Designing a minibinder against a Bacteroidota acyltransferase

How does a small helical protein grip a surface of loops and short strands, where nonpolar side chains lie among exposed backbone groups and charged residues? It has to cover the greasy parts without stranding polar groups away from water. That is the problem at this site on an acyltransferase from Bacteroidota. All structures and binding outcomes here are computed predictions, and none comes from an experiment.

The target sequence: MSNLSLKPGTSIRKFVDFFHFFYLSFANHVVSRIPSYFIRKVFYKYFYRMKIGKNTHLQMGIRVYAPWKIKIGSYCSIGHDCLLDGRRGISIGNNVDLAGHVQIFTLGHNLDDPGYKSEGSPVKIEDHASLFTGASILPGRTIAEGSVAALASVVTKDTEPWTIYAGNPAKKIRKRKIDHLTYLHNYRRFFH

The starting binder, 63 residues long: MSELLRQAKLILTDEEFRLFMEAYEAGGGDPDRARAYARRNAPDEVMLRFVNHQLFAVFSREQ

The two are predicted to dock like this:
């Protein structure tokens, strides 16, 4: 595959960089401030090519990076002022709840690399997970089905299903007492 | 009740939340007083650590 990369400092490269910067800046400074869930979702889904399932709502103030690498399933709630850094990929399943100020990181730097090279890995958040206000997810973590990150937790390792984590770094506190989504009765009630 | 306190109630057990609210109120906006209360009144180190982390989270956002 031929690489049509633009050389640094060319007029064409400068124009492309400016457009890209403006495109992202418009999402994060204009779209995020629109007080309509529907209008914001239309912009994120169709203008920014973020994959967003049905009945998923994104609140105001969200910051996105590489939104075309972000997929959010159905019945999700993305709280106000969340940071969704999709530069290495974010996959969010169904019925996931992110409270306010949740931060998902997929890119960072290796301090032990002499070139200070950017490194990163995708984040996966499985169905029914709940991340509470101020929780942060480090690059490459899988947040397992039904797991919980408590207030202000910093998740540095993959979580276990249906398990509550808290602290910085987050540690397992306990298994959740409920496994309700294994019962069709609760599923039917939500639809009836 | 503030949204942060509601979230803490969802995460904590009834016993943990009782300690959390007692410490939160005893602190009167001072995180050090709240943590001191929790240390005097927690039944074990695991509960103390968890409750104190949630108190920290709430006070950090209320500042």
């Amino acid at each position: 595959m031929s690489n049509l990369s633009l050389k640094p400092g060319t007029s064409i490269r400068k124009f492309v960089d400016f457009f890209h910067f403006f495109y992202l800046s418009f999402a994060n400074h204009v779209v995020s401030r629109i007080p309509s869930y529907f209008i914001r979702k239309v912009f994120y889904k169709y203008f920014y090519r973020m994959k967003i399932g049905k009945n998923t709502h994104l609140q105001m103030g969200i910051r996105v990076y590489a939104p075309w690498k972000i997929k959010i399933g159905s019945y999700c709630s993305i709280g106000h002022d969340c940071l969704l850094d999709g530069r290495r990929g974010i996959s969010i399943g169904n019925n996931v709840d992110l409270a306010g100020h949740v931060q998902i990181f997929t890119l960072g730097h290796n301090l032990d690399d002499p070139g200070y090279k950017s490194e990163g890995s995708p984040v996966k958040i499985e169905d029914h997970a709940s991340l509470f206000t101020g929780a942060s997810i480090l690059p490459g973590r899988t947040i397992a089905e039904g797991s919980v990150a408590a207030l202000a937790s910093v998740v540095t390792k993959d979580t276990e299903p249906w398990t509550i984590y808290a602290g910085n770094p987050a540690k397992k506190i306990r298994k959740r007492k409920i496994d309700h989504l294994t019962y069709l009765h609760n599923y039917r009630r939500f639809f009836h | 009740m503030s949204e942060l306190l509601r979230q803490a109630k969802l995460i904590l057990t009834d016993e943990e939340f009782r300690l959390f609210m007692e410490a939160y109120e005893a602190g009167g906006g001072d995180p050090d007083r709240a943590r001191a209360y929790a240390r005097r009144n927690a039944p074990d180190e695991v509960m103390l650590r968890f409750v104190n982390h949630q108190l920290f989270a709430v006070f950090s956002r209320e500042q």

Each variant changes the running best, which at first is the starting design. Replacements are always in the binder.

H53N replaces a helix 4 histidine that rests against target G167. Predicted binding is sharply reduced, and no reliable bound arrangement emerges. Glycine leaves the target backbone exposed, and a flat ring may cover it better than a small amide does.

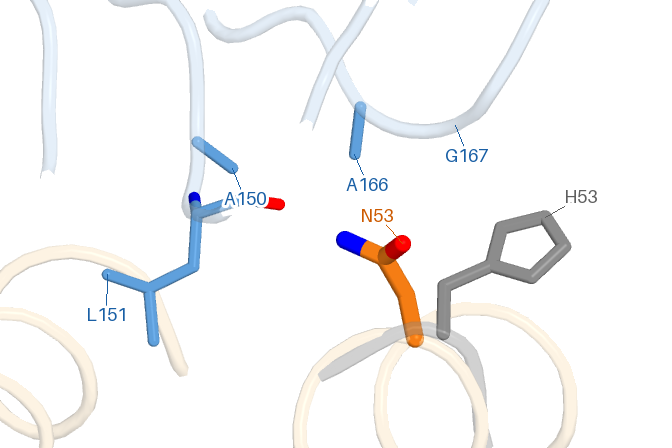
H53N laid onto the earlier design's pose near target A166 and G167, with the old side chain gray, the new one orange and target residues blue. Dashes in these pictures mark polar contacts in a single prediction; the description keeps to bonds found in a majority of the models.

Q54Y changes the next residue, a glutamine that lies against target L151 and hydrogen bonds to its backbone. The result is a large reduction in predicted binding. The binder's placement becomes uncertain, perhaps because tyrosine is too bulky to reproduce that bond.

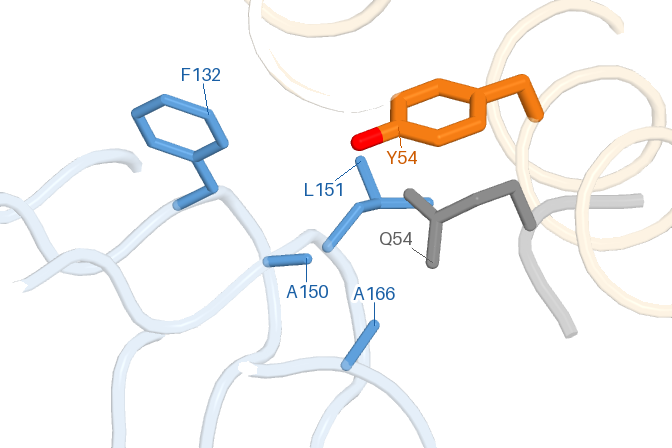
Q54Y with target F132, A150, L151 and A166.

Q54H puts a smaller ring at the same contact with target L151. Predicted binding is again greatly reduced, with no dependable pose. Both results suggest that the target backbone needs the reach and geometry of glutamine's flexible amide.

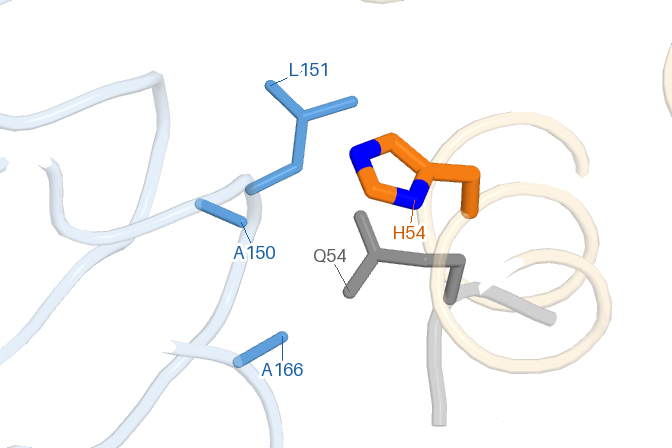
Q54H with target A150, L151 and A166.

E16D shortens the helix 2 glutamate that forms a salt bridge with target R174. This strongly reduces predicted binding and leaves the complex poorly defined. Since the charge is preserved, the likely difficulty is reach: aspartate is a carbon shorter.

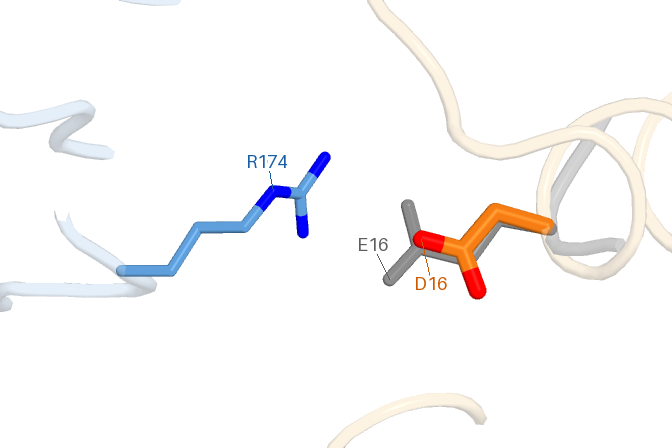
E16D laid onto the earlier design's pose, with target R174.

L10Y replaces a helix 1 leucine in contact with target F132. Predicted binding is reduced. Tyrosine keeps that contact and adds a hydrogen bond to target R176, while binder R61 gains contact with target T133. These gains do not explain the outcome, a reminder that extra contacts need not make a better design.

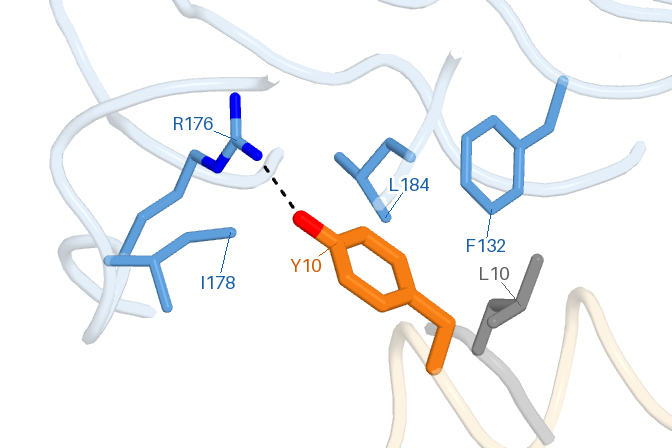
L10Y with target F132, R176, I178 and L184.

F50Y adds a hydroxyl to the helix 4 phenylalanine that sits on target A166 and I173. Predicted binding is much reduced, and the binder cannot be placed with confidence. This nonpolar strand surface may offer a hydroxyl nothing in exchange for the water it gives up.

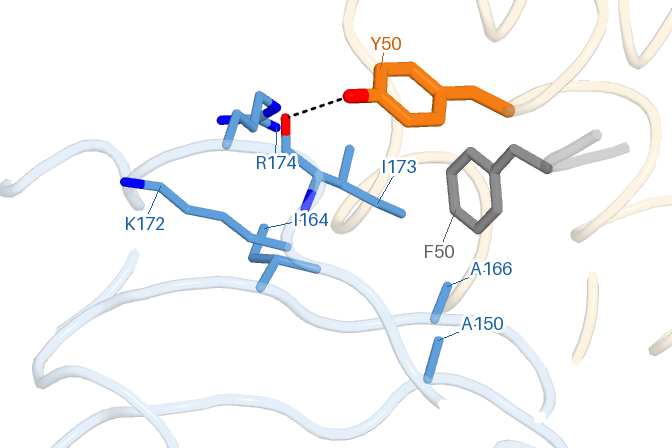
F50Y with target I164, A166, I173 and neighbors.

R49K changes a helix 4 arginine that only grazes target K171 and I173. The replacement reduces predicted binding and yields no trustworthy pose. The charge is the same and the original contact is marginal, so the cause is unclear.

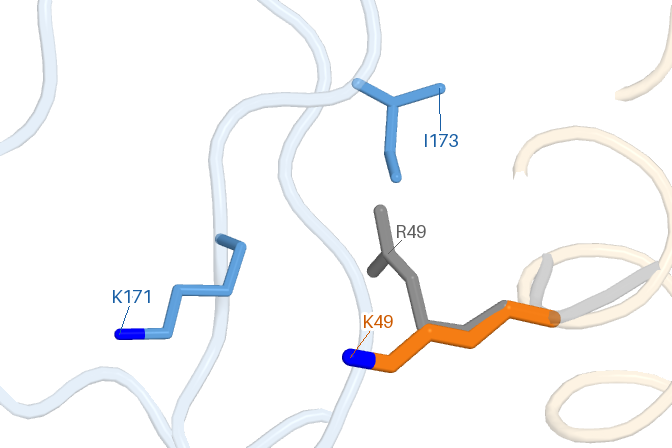
R49K with target K171 and I173.

I11V trims a helix 1 isoleucine that touches target F132 and A150 and hydrogen bonds through its backbone to target R174. Predicted binding is reduced. Valine retains all of these and also meets target I164, so the contacts give no clear explanation. It may simply fill the space less snugly.

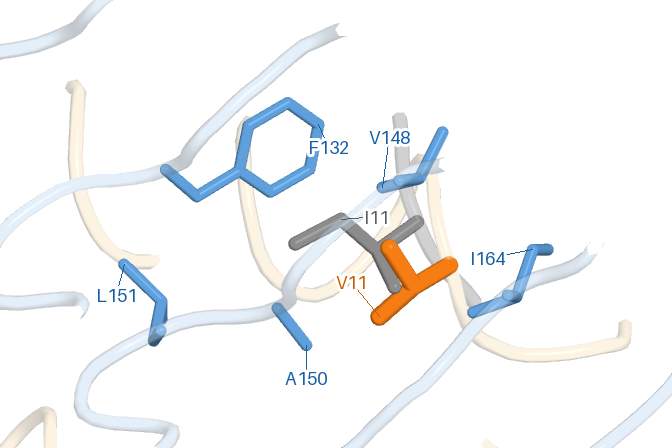
I11V with target F132, A150, I164 and neighbors.

L4Y replaces the helix 1 leucine lying against target T133. A large reduction in predicted binding follows, without a well-defined complex. The longer, rigid ring may not fit beside this target loop.

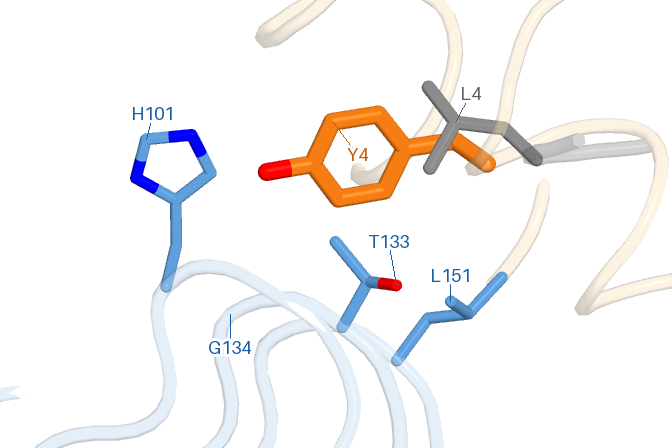
L4Y with target H101, T133, G134 and L151.

R61F replaces a helix 4 arginine that leans on target H101. Predicted binding is greatly improved. Phenylalanine keeps that contact and also covers target T133 and G134. A flat, neutral ring probably suits the histidine and adjoining loop better than a flexible, charged chain. This variant becomes the running best, and R61F is carried forward.

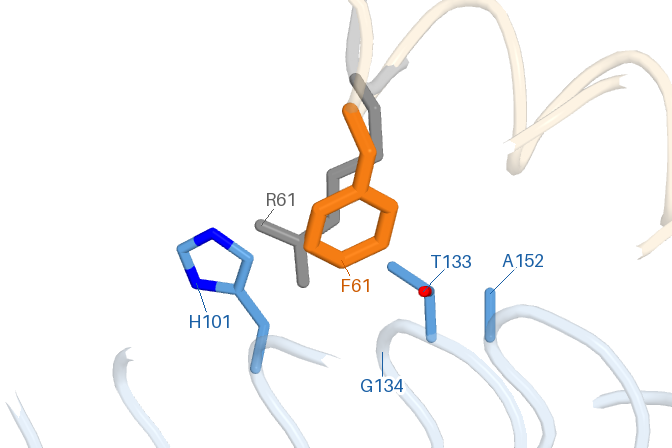
R61F with target H101, T133, G134 and A152.

A57T enlarges a helix 4 alanine that now nestles against target L151 and A152. Predicted binding is sharply reduced, with no convincing placement of the binder. There is probably too little room here for a branched side chain.

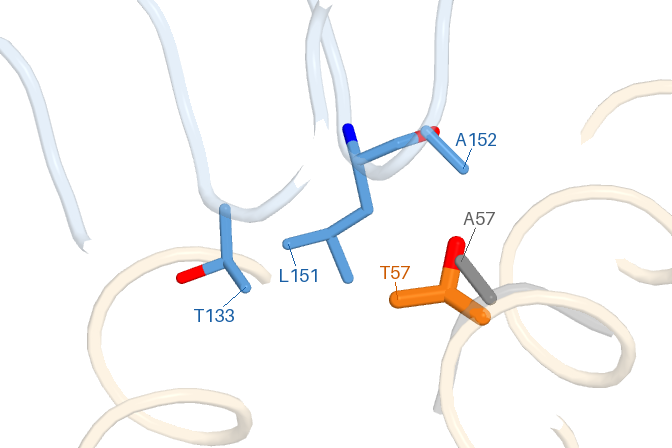
A57T laid onto the earlier design's pose, with target T133, L151 and A152.

D44S changes a loop aspartate that has no consistent contact with the target. It greatly reduces predicted binding and leaves the pose uncertain. Interface contacts cannot account for this. Aspartate often stabilizes the start of a helix, so an effect on the binder's own fold is possible.

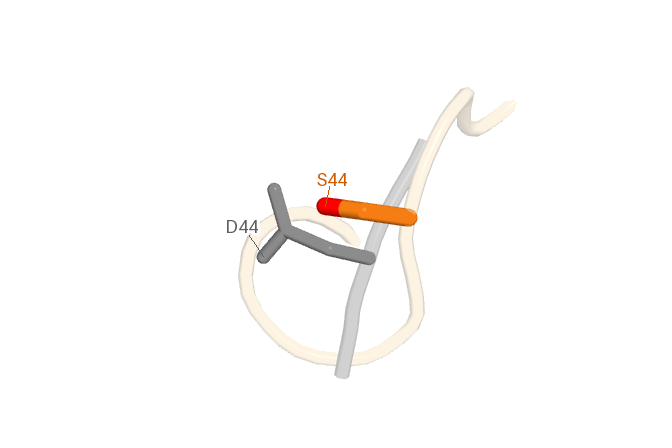
D44S, with no target residue close enough to be drawn.

A8I enlarges a helix 1 alanine that just brushes target L151. Predicted binding is strongly reduced. Both the isoleucine and binder L4 now press on L151, but binder Q54 loses its packing there. Binder L10 and A57 also lose contact with target F132 and A152, respectively. The added bulk seems to disturb the surrounding fit.

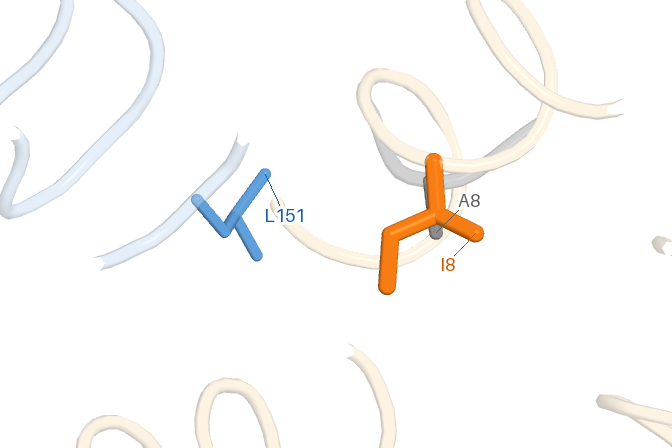
A8I with target L151.

A8P puts proline in place of that same alanine at the edge of target L151. Here too predicted binding is much reduced, and no reliable complex appears. Proline lacks the backbone hydrogen that helices use for bonding, so it probably distorts helix 1.

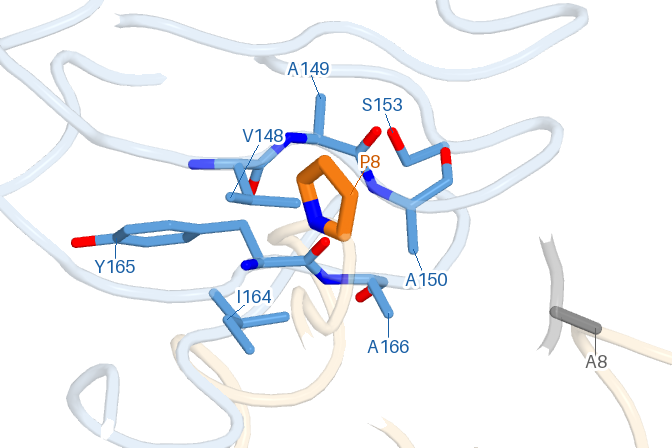
A8P laid onto the earlier design's pose, with target A150, I164, A166 and neighbors.

F50I swaps the ring over target A166 and I173 for a branched aliphatic group. The reduction in predicted binding is large. Isoleucine still reaches I173 but loses A166. Taken with F50Y, this suggests that the patch needs a side chain that is both broad and entirely nonpolar.

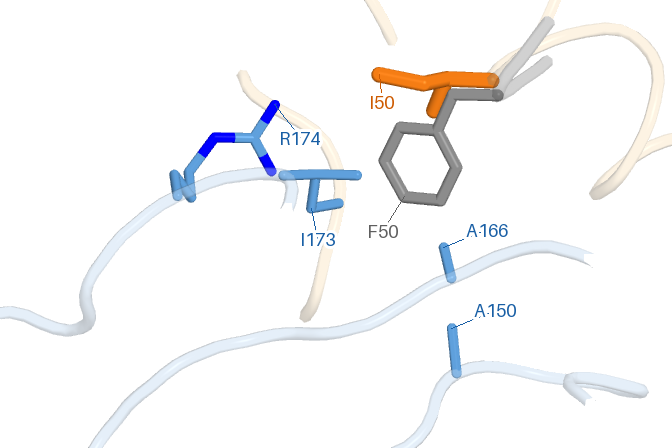
F50I with target A150, A166, I173 and R174.

A8V places valine where the helix 1 alanine skims target L151. Predicted binding is improved. Valine settles against L151, while binder Q7 loses contact with that residue and binder L10 with target F132. Unlike isoleucine, it preserves the packing of binder Q54, so it may be just large enough to fill the gap without crowding. The running best now carries A8V+R61F.

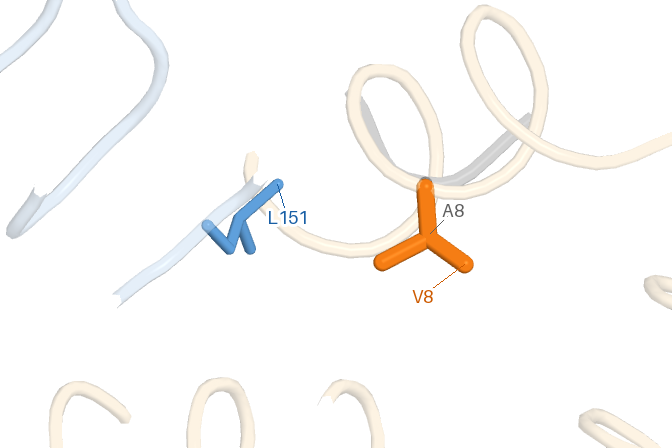
A8V with target L151.

D44S is tried on this new background, where the loop aspartate still makes no lasting target contact. Predicted binding is greatly reduced once more. Serine makes no regular contact either, although binder L10 regains target F132. The contacts again offer no explanation, and the repeat fits an indirect, structural role for aspartate.

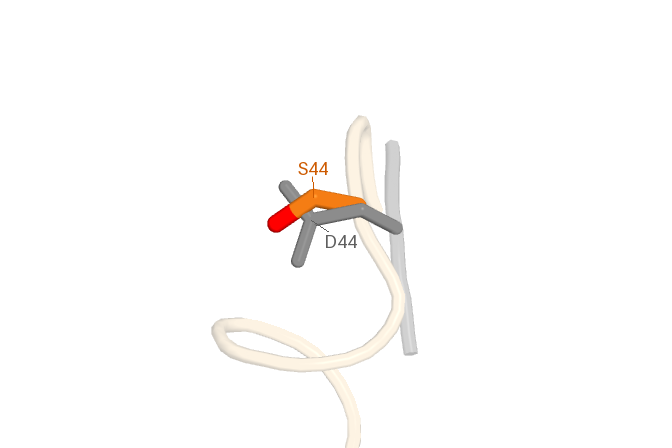
D44S, with no target residue near enough to show.

F61K puts lysine in place of the helix 4 ring covering target H101, T133 and G134. This sharply reduces predicted binding. Lysine holds on to T133 alone. With both arginine and lysine faring far worse than phenylalanine, this patch appears to prefer a flat, uncharged face.

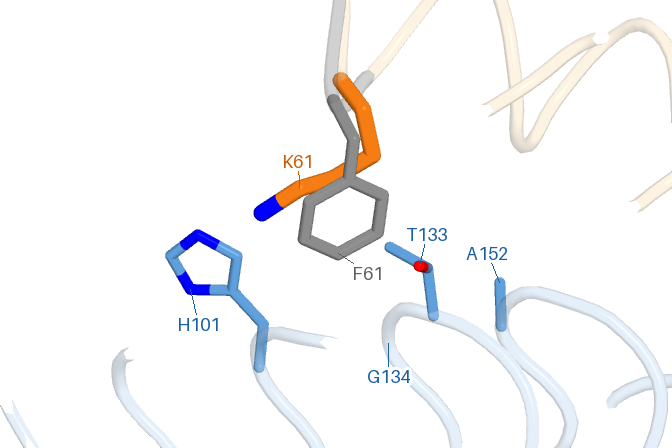
F61K with target H101, T133, G134 and A152.

The overall best design is A8V+R61F. Its predicted binding is greatly improved over the start, and its interface is modelled with confidence.

The final sequence: MSELLRQVKLILTDEEFRLFMEAYEAGGGDPDRARAYARRNAPDEVMLRFVNHQLFAVFSFEQ

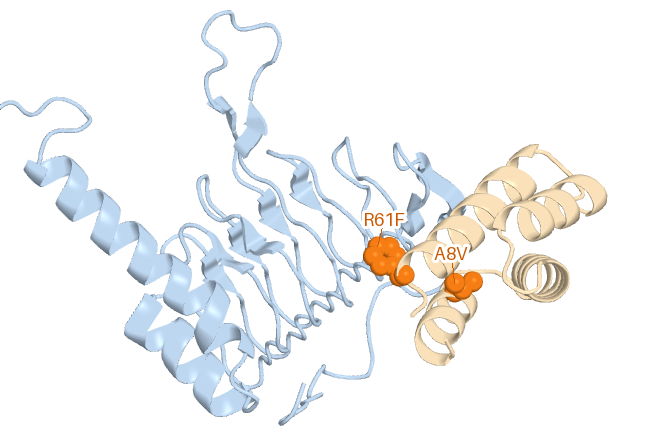
The whole final complex, with the target pale blue, the binder pale orange and the side chains from A8V+R61F as orange spheres.

The predictions favor a binder that lays helices 1 and 4 against the target loops around T133 and L151 and the nearby strands. On helix 1, they favor leucine at position 4 against target T133, valine at 8 against target L151, and isoleucine at 11 against target F132 and A150. Binder Q7 hydrogen bonds to target T133, though no variant tests it. On helix 2, position 16 does better with glutamate's full reach toward target R174.

On helix 4, the predictions favor phenylalanine at position 50 over target A166 and I173, and another at 61 over target H101, T133 and G134. Between them belong histidine at 53 against target A152 and G167, glutamine at 54 to bond with the backbone of target L151, and a small alanine at 57. Binder L10, D44 and R49 are best retained despite having little direct contact in the final design.

The predictions argue against tyrosine at positions 4, 10 and 50, rings at 54, added bulk at 57, proline or isoleucine at 8, and a flexible positive charge at 61. They also disfavor smaller side chains at 11, 16, 50 and 53, even when the replacement looks chemically conservative.